How does an antibody grip a surface where greasy and polar side chains lie side by side? This site, on an ABM domain-containing protein from Bacteroidota, posed that problem: its helices and strands mixed aromatic and aliphatic groups with histidines, serines and glutamates.

The target: MEKKVDTRGTVMAMATYKAKPGNEAALMQLVEKHLPALRELGLATDKTNYVAQAKDGTIIEVFEWTSTSAISAAHQHPAISAIWEKMILIGEFPPISTLAETQRPFPGFAMIG

The starting antibody Fv: VH: QVQLVESGGGVVQPGRSLRLSCAASGFSFRLMKMHWVRQAPGKGLEWVALISPTGSEKYYSDSVKGRFTISRDNSKNTLYLQLKSLRPDDTAVYYCVGLPFMVPEWIGYHWGQGTLVTVSS VL: DIQMTQSPSSLSASIGDRVTITCRASRHIGNALNWYQHKPGRAPKLLIYEATRLQAGVPSRFSGSGSGTDFTFTISSLQPEDFATYYCQQDYDSLMAFGGGTKVDIK

The predicted pose of the binder on its target:
Amino acid sequence: MEKKVDTRGTVMAMATYKAKPGNEAALMQLVEKHLPALRELGLATDKTNYVAQAKDGTIIEVFEWTSTSAISAAHQHPAISAIWEKMILIGEFPPISTLAETQRPFPGFAMIG
Amino acid sequence: QVQLVESGGGVVQPGRSLRLSCAASGFSFRLMKMHWVRQAPGKGLEWVALISPTGSEKYYSDSVKGRFTISRDNSKNTLYLQLKSLRPDDTAVYYCVGLPFMVPEWIGYHWGQGTLVTVSS
Amino acid sequence: DIQMTQSPSSLSASIGDRVTITCRASRHIGNALNWYQHKPGRAPKLLIYEATRLQAGVPSRFSGSGSGTDFTFTISSLQPEDFATYYCQQDYDSLMAFGGGTKVDIK
Repeated sequence: MEKKVDTRGTVMAMATYKAKPGNEAALMQLVEKHLPALRELGLATDKTNYVAQAKDGTIIEVFEWTSTSAISAAHQHPAISAIWEKMILIGEFPPISTLAETQRPFPGFAMIG
Repeated sequence: QVQLVESGGGVVQPGRSLRLSCAASGFSFRLMKMHWVRQAPGKGLEWVALISPTGSEKYYSDSVKGRFTISRDNSKNTLYLQLKSLRPDDTAVYYCVGLPFMVPEWIGYHWGQGTLVTVSS
Repeated sequence: DIQMTQSPSSLSASIGDRVTITCRASRHIGNALNWYQHKPGRAPKLLIYEATRLQAGVPSRFSGSGSGTDFTFTISSLQPEDFATYYCQQDYDSLMAFGGGTKVDIK
């Protein structure tokens, strides 16, 4: 019997990460660990994910949660919460609408990973 | 399981002060944006205040600005609301409400059960 | 500040009735509108998010429609457990403005 449940319950996330002054490299390293950690735990899909950068240095991470319950599970997982706690100390998470590129039609961002 | 438990409500006279607490468990409190929301008897829900996960940003409704102070102690997993210069129209059930980091707001906020504050002579 | 105007403030209905509640925002908020159920002594419960989407575990008799400034919440067939006060709440910004509430009583 074919399984009727599929990825239609997945959630696209668009996260923005802006380092506090002096923390740019440290925040980038945390972002680099983030998606692989989520994937290893089965919380993010293995589909192509995008990491890009705005002109002001803000990192944009686009990925796919496997479900809404995966988001809740990430909060209960010590490895993920440790990454997020460090991010909160050294970074800011502005609405993507604050980026200059988004003020024009057809915004584009340079890929970094 | 995330749990938010309010305490510190009671009966106080107008002009007095009270401090509400909200204990968080089952989740890393340092990852939560926190709110206070109140409901006066026979009235609707009213947002009161908001504090960022680190405590660096605080916002207040006009009805309480200058009289109430929101704060947090992340080492104790506790949110606070200091209520000063209380008025009878501050009588309400006060709820703490949390939104965890990375969670879209539409997935849902976590709510406590509330603590009653009664301001009367 | 975004203000939410909700109507009616109360209504009486019989089990099995269709119940309709409306909410108007003071500015365009897209689909950033939630509907909550609140029963005395309990925390508010999210029923509908993004104006039209049913929260997990919520019965299909609850639905929402609308966008922009005008929103409607519907219970297609009122059940005994649906006696509560219902609120719309904007989540366009972080300030969680609520409508005035609609108390649903049994006739």

Nobody measured binding here; every structure and outcome was a computed prediction. Numbering runs sequentially along each chain. Antibody residues are labelled heavy or light, and all others belong to the target.

At the start, heavy CDR-H1 lay against the helical surface around His75 and Glu85, while CDR-H3 reached Trp84, Phe93 and the strands. Each variant was built on the best design so far and compared with it.

The first variant put tyrosine in place of both heavy Phe27 and heavy Leu31, and phenylalanine in place of heavy Val103. Against the target, it showed a large predicted loss in affinity. Heavy Phe103 gained packing and heavy Tyr27 still met His75, but heavy Tyr31 traded the leucine's contacts with His75, Ser81, Trp84 and Glu85 for Ile88. The whole pose shifted, perhaps to accommodate the added bulk, and the starting design stayed.

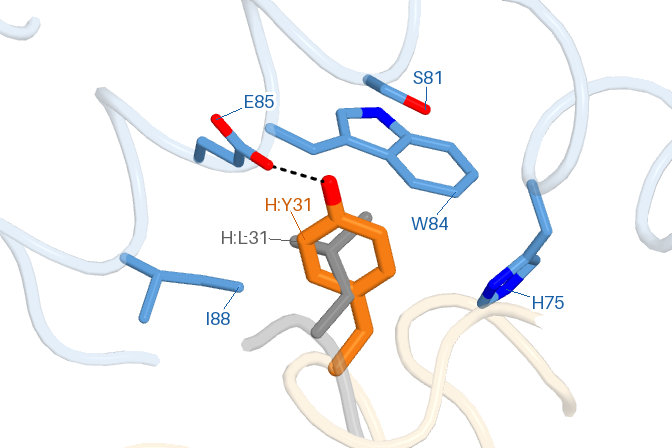
Tyrosine in place of heavy Leu31 near His75, Ser81, Trp84, Glu85 and Ile88, with the old side chain gray, the new one orange and the target blue. Each close-up shows one of several predicted models, with close polar atoms joined by dashes; the text follows the consensus of the predictions, so the two can differ.

Next came tryptophan in place of both heavy Phe27 and heavy Ile107, phenylalanine in place of heavy Ser28, and serine in place of light Arg53. Predicted affinity improved. Heavy Trp27 extended beyond His75 to Ser72 and Gln76. Heavy Phe28 gave up a hydrogen bond to Glu85 but covered His75 through Pro78, along with Ser81. In CDR-H3, heavy Trp107 met Ile71 instead of Thr68, while light position 53 remained out of contact. Broad rings plausibly covered this surface better, though no edit could claim sole credit. All four were carried forward.

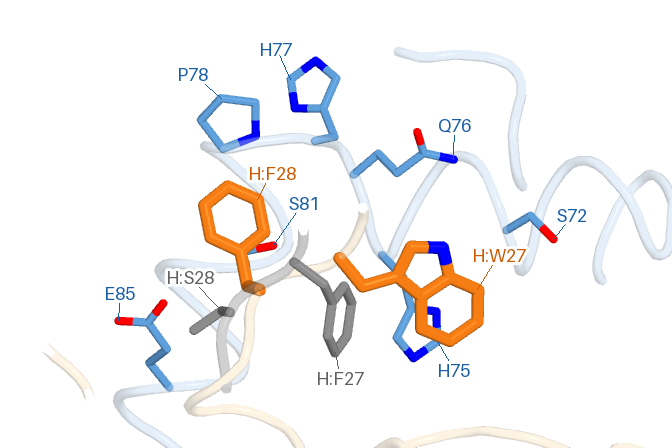
Phenylalanine in place of heavy Ser28 and tryptophan in place of heavy Phe27, with Ser72, His75, Gln76, Pro78 and Glu85.

A variant with phenylalanine in place of heavy Trp27, glutamate in place of heavy Phe28 and isoleucine in place of heavy Phe101 was expected to bind far less avidly. Heavy Phe27 reached only His75, and the glutamate merely grazed the helix. In CDR-H3, heavy Ile101 kept the backbone hydrogen bond to His75 and the contact with Phe93, but lost Trp84 and Ile88.

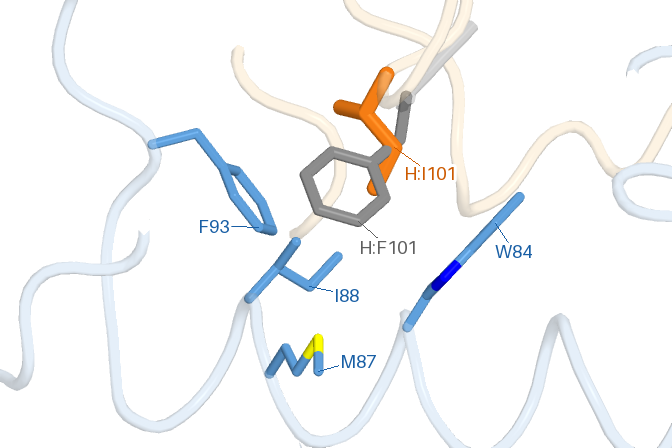
Isoleucine in place of heavy Phe101, with Trp84, Ile88 and Phe93.

Phenylalanine in place of heavy Trp27, serine in place of heavy Phe28, leucine in place of heavy Phe101 and aspartate in place of light Asn31 together gave a large computed loss. The serine recovered its hydrogen bond to Glu85, apparently poor payment for the packing surrendered by the rings. Heavy Leu101 missed Trp84 and Ile88, and the aspartate made no lasting contact.

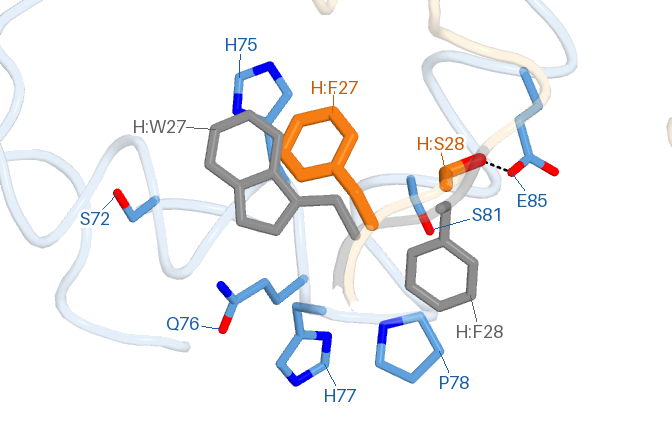
Serine in place of heavy Phe28 and phenylalanine in place of heavy Trp27, with Ser72, His75, Gln76, Pro78 and Glu85.

After alanine in place of heavy Leu31, serine in place of light Tyr49 and phenylalanine in place of light Leu54, modelled affinity was sharply reduced. Alanine seemed too short to reach Ser81, Trp84 and Glu85. The light framework lost its contact with Val5, although light Phe54 found Lys4, and the CDR-H1 rings slipped off Ser72, Gln76 and Pro78.

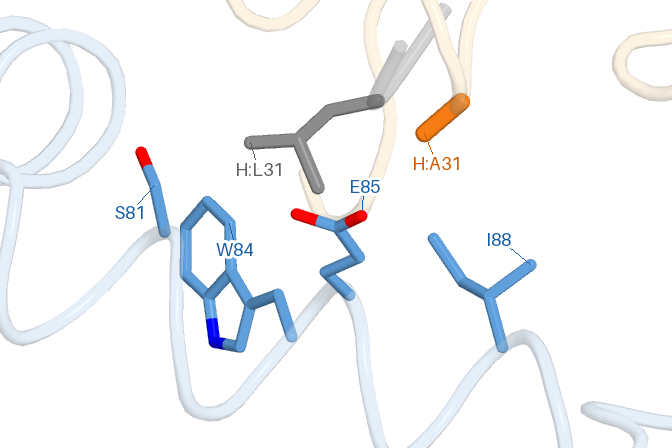
Alanine in place of heavy Leu31, with Ser81, Trp84, Glu85 and Ile88.

Another variant combined aspartate in place of heavy Gly26, isoleucine in place of both heavy Phe28 and heavy Leu31, and tyrosine in place of heavy Phe101. It was predicted to bind much less avidly. No reliable binding arrangement emerged, so the contacts could not tell us which edit mattered.

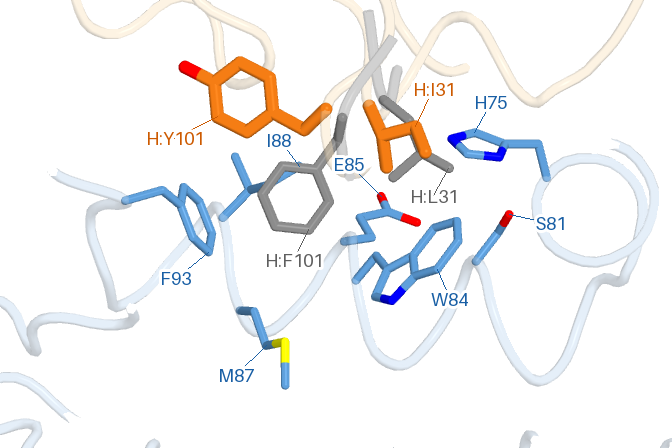
Isoleucine in place of heavy Leu31 and tyrosine in place of heavy Phe101, with His75, Trp84, Glu85, Ile88 and Phe93.

With serine in place of heavy Phe28, histidine in place of heavy Arg30 and valine in place of heavy Pro100, the prediction was a steep loss in affinity. The histidine replaced a salt bridge to Glu85 with a hydrogen bond, and the valine packed against His75. But the serine left the patch around Pro78 uncovered, and heavy Glu57 came close to Glu92, a potentially repulsive pairing.

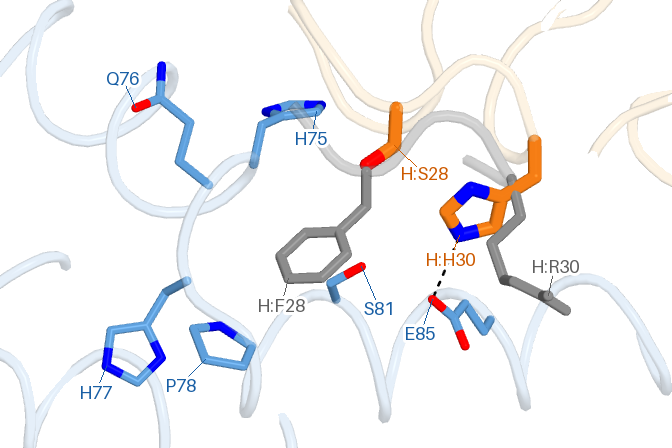
Serine in place of heavy Phe28 and histidine in place of heavy Arg30, with His75, Gln76, Pro78, Ser81 and Glu85.

Leucine in place of heavy Phe101 was then tried alone, and predicted affinity was reduced. Leucine still touched Ile88 and Phe93, but Trp84 and the backbone hydrogen bond to His75 were lost, and neighbouring heavy Met102 left Tyr17. This single edit suggested that being hydrophobic was insufficient here: the ring's shape and reach probably helped seat the loop.

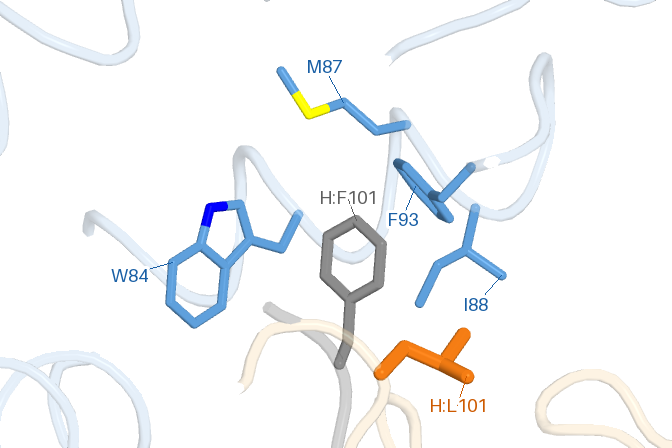
Leucine in place of heavy Phe101, with Trp84, Ile88 and Phe93.

A variant carrying alanine in place of heavy Gly26, proline in place of heavy Phe28, threonine in place of heavy Pro100 and tyrosine in place of heavy Phe101 was expected to bind far more weakly. Its position on the target was too uncertain to interpret. Glycine and proline edits can reshape loops, but that explanation remained conjecture.

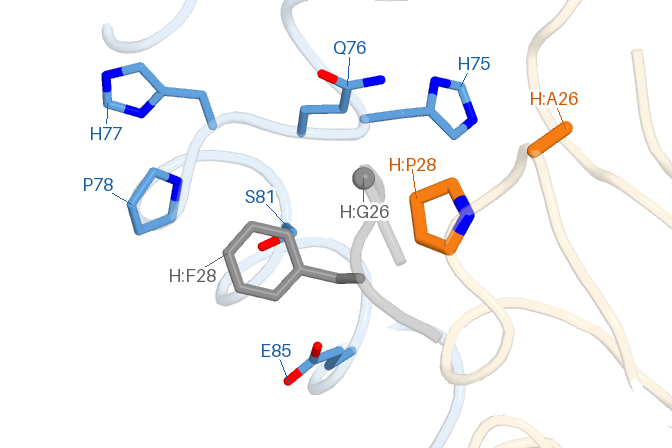
Proline in place of heavy Phe28 and alanine in place of heavy Gly26, with His75, Gln76, Pro78 and Ser81.

Valine in place of heavy Leu31, heavy Phe101 and light Leu54 brought a large predicted loss. Heavy Val31 held Trp84 and Glu85 but exchanged Ser81 for Ile88, while heavy Val101 fell short of Trp84 and Ile88. Heavy Trp27 also slid away from Ser72 and His75. The light edit touched nothing consistently.

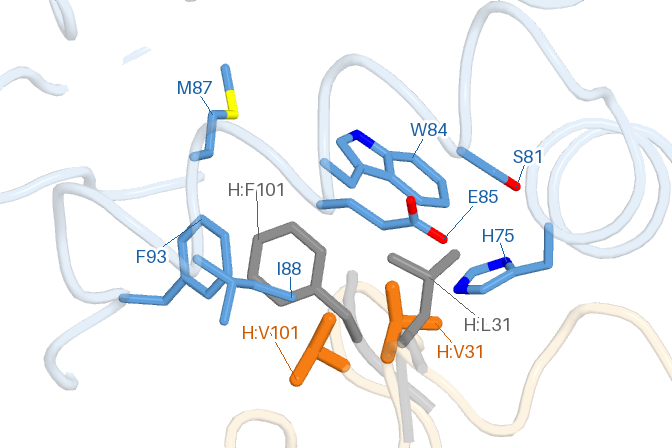
Valine in place of heavy Leu31 and heavy Phe101, with Ser81, Trp84, Glu85, Ile88 and Phe93.

Following isoleucine in place of heavy Phe101, and phenylalanine in place of heavy Pro104, heavy Trp107 and light Leu54, computed affinity dropped steeply. Heavy Phe104 added Ala13 and Trp65, and light Phe54 met Lys3. However, heavy Ile101 lacked both Trp84 and its hydrogen bond, and heavy Phe107 let go of Ile71. New rings elsewhere apparently could not compensate.

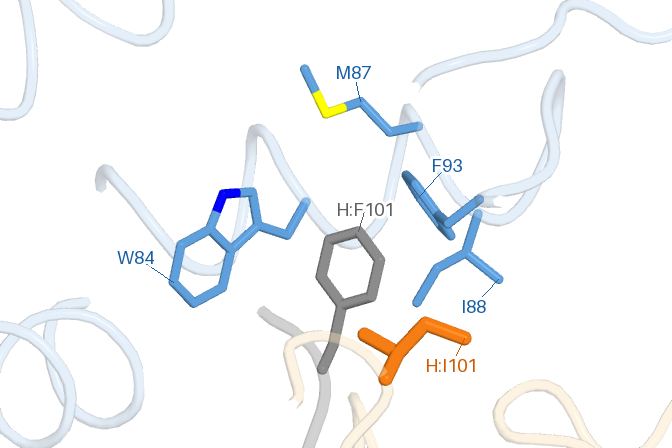
Isoleucine in place of heavy Phe101, beside Trp84, Ile88 and Phe93.

With threonine in place of both heavy Trp27 and heavy Met102, and glutamine in place of heavy Phe101, the antibody was predicted to bind less avidly. Both threonines hydrogen-bonded to His75, but heavy Gln101 retained only Phe93, and heavy Thr102 no longer reached Ala15 or Tyr17. The polar bonds may have offset some of the lost packing.

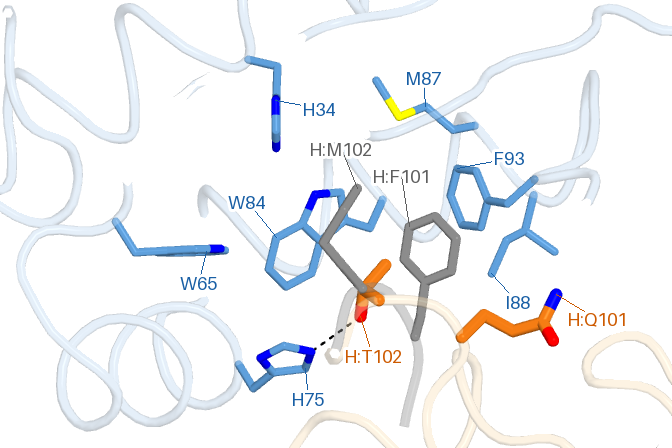
Threonine in place of heavy Met102 and glutamine in place of heavy Phe101, with His75, Trp84, Ile88 and Phe93.

Tyrosine in place of heavy Gly26, isoleucine in place of heavy Leu31, leucine in place of heavy Phe101 and threonine in place of light Ala56 produced a large modelled loss. The tyrosine and threonine contributed little contact. Heavy Ile31 left Ser81 and Glu85 while picking up Ile88, suggesting that branching mattered as well as size, and heavy Leu101 again missed Trp84.

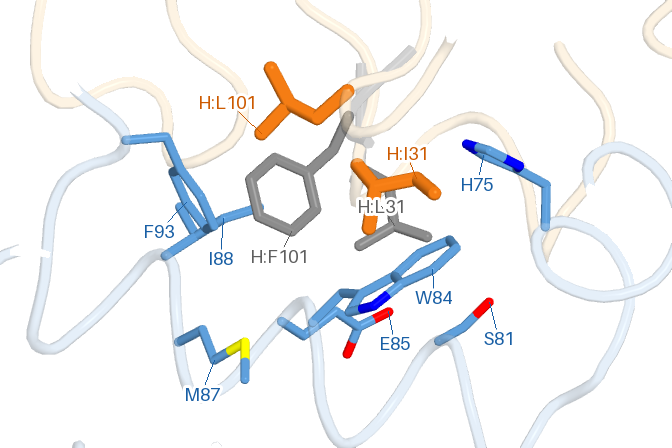
Isoleucine in place of heavy Leu31 and leucine in place of heavy Phe101, with Ser81, Trp84, Glu85, Ile88 and Phe93.

After serine in place of heavy Arg30, on its own, predicted affinity improved. The salt bridge to Glu85 became a hydrogen bond, and packing against that residue persisted. Contacts alone did not explain the gain; perhaps a small neutral side chain cost less to immobilize and strip of water than arginine. This became the best design so far.

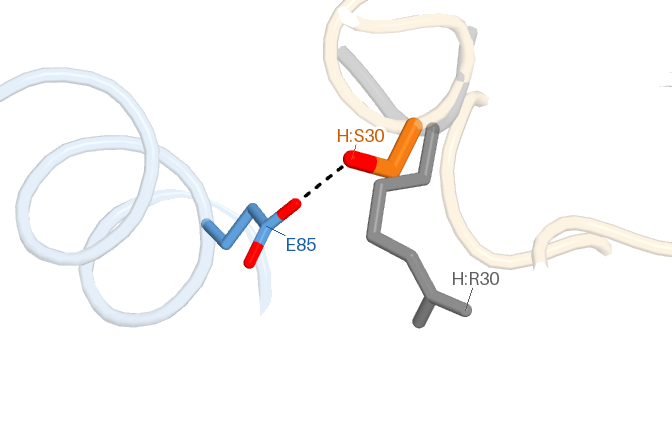
Serine in place of heavy Arg30, with Glu85.

A variant with phenylalanine in place of heavy Met102, leucine in place of light Ala32 and arginine in place of light Ala56 was expected to bind more avidly. The ring kept methionine's contacts with Ala15, Tyr17 and Trp84, and added His34, Phe63 and Trp65. Light Leu32 stayed clear of the target, and light Arg56 only brushed Thr7 and Thr68. Fuller packing in an aromatic pocket was the likeliest explanation, though the edit was never isolated. All three were carried forward.

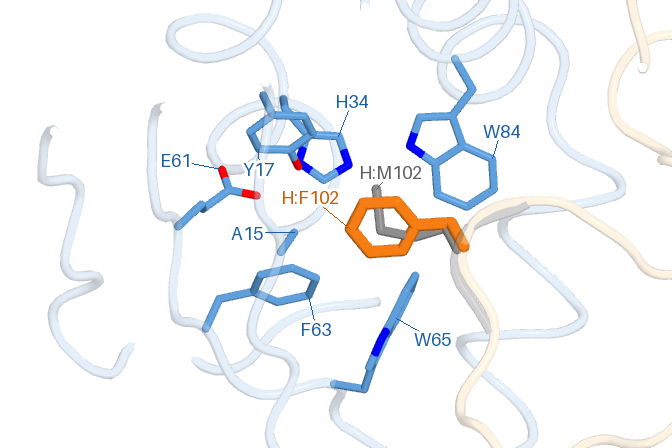
Phenylalanine in place of heavy Met102, with Ala15, Tyr17, His34, Phe63, Trp65 and Trp84.

Valine in place of heavy Trp27, serine in place of heavy Phe28, phenylalanine in place of heavy Leu31 and leucine in place of heavy Phe102 gave a large predicted loss in affinity. Well-packed side chains had changed in both loops, but without a dependable model of the complex, their effects could not be separated.

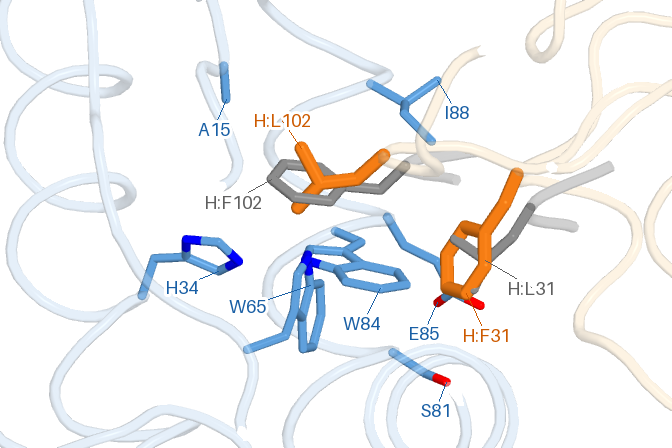
Leucine in place of heavy Phe102 and phenylalanine in place of heavy Leu31, with Ala15, His34, Trp65, Trp84 and Glu85.

The best design overall was therefore the one that introduced heavy Phe102. Its interface was confidently modelled, and its predicted binding was far stronger than the starting antibody's.

Its sequence: VH: QVQLVESGGGVVQPGRSLRLSCAASGWFFSLMKMHWVRQAPGKGLEWVALISPTGSEKYYSDSVKGRFTISRDNSKNTLYLQLKSLRPDDTAVYYCVGLPFFVPEWWGYHWGQGTLVTVSS VL: DIQMTQSPSSLSASIGDRVTITCRASRHIGNLLNWYQHKPGRAPKLLIYEATSLQRGVPSRFSGSGSGTDFTFTISSLQPEDFATYYCQQDYDSLMAFGGGTKVDIK

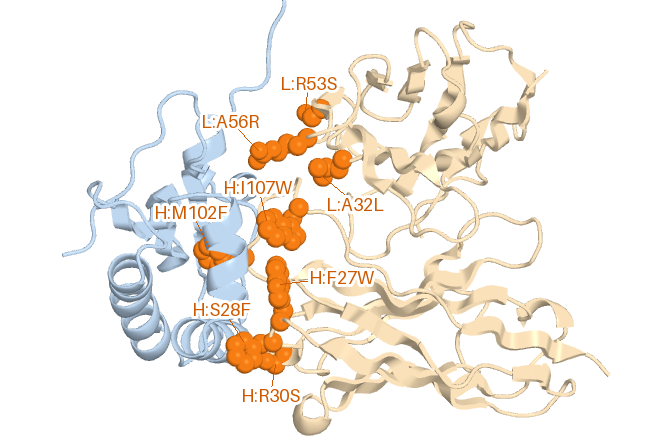
The whole final complex, with the target pale blue, the antibody pale orange and side chains differing from the start as orange spheres.

So what does this target want? The predictions favor aromatic coverage from the heavy chain. In CDR-H3, that means heavy Phe101 against Trp84, Ile88 and Phe93, with its backbone bonded to His75, and heavy Phe102 in the pocket lined by Tyr17, Phe63 and Trp65. Heavy Trp106 and heavy Trp107 extend the interface to Val11, Thr68 and Ile71. In CDR-H1, they favor heavy Trp27 and heavy Phe28 across the stretch from Ser72 to Ser81, heavy Leu31 against Trp84, and a small hydrogen-bonding serine at heavy position 30 facing Glu85.

They disfavor trading those rings for smaller or polar side chains, or changing the size or branching of heavy Leu31, and they show no need for a salt bridge to Glu85. The evidence is firmest at heavy positions 30 and 101, where edits were tried alone; the other preferences are inferred from edits made together.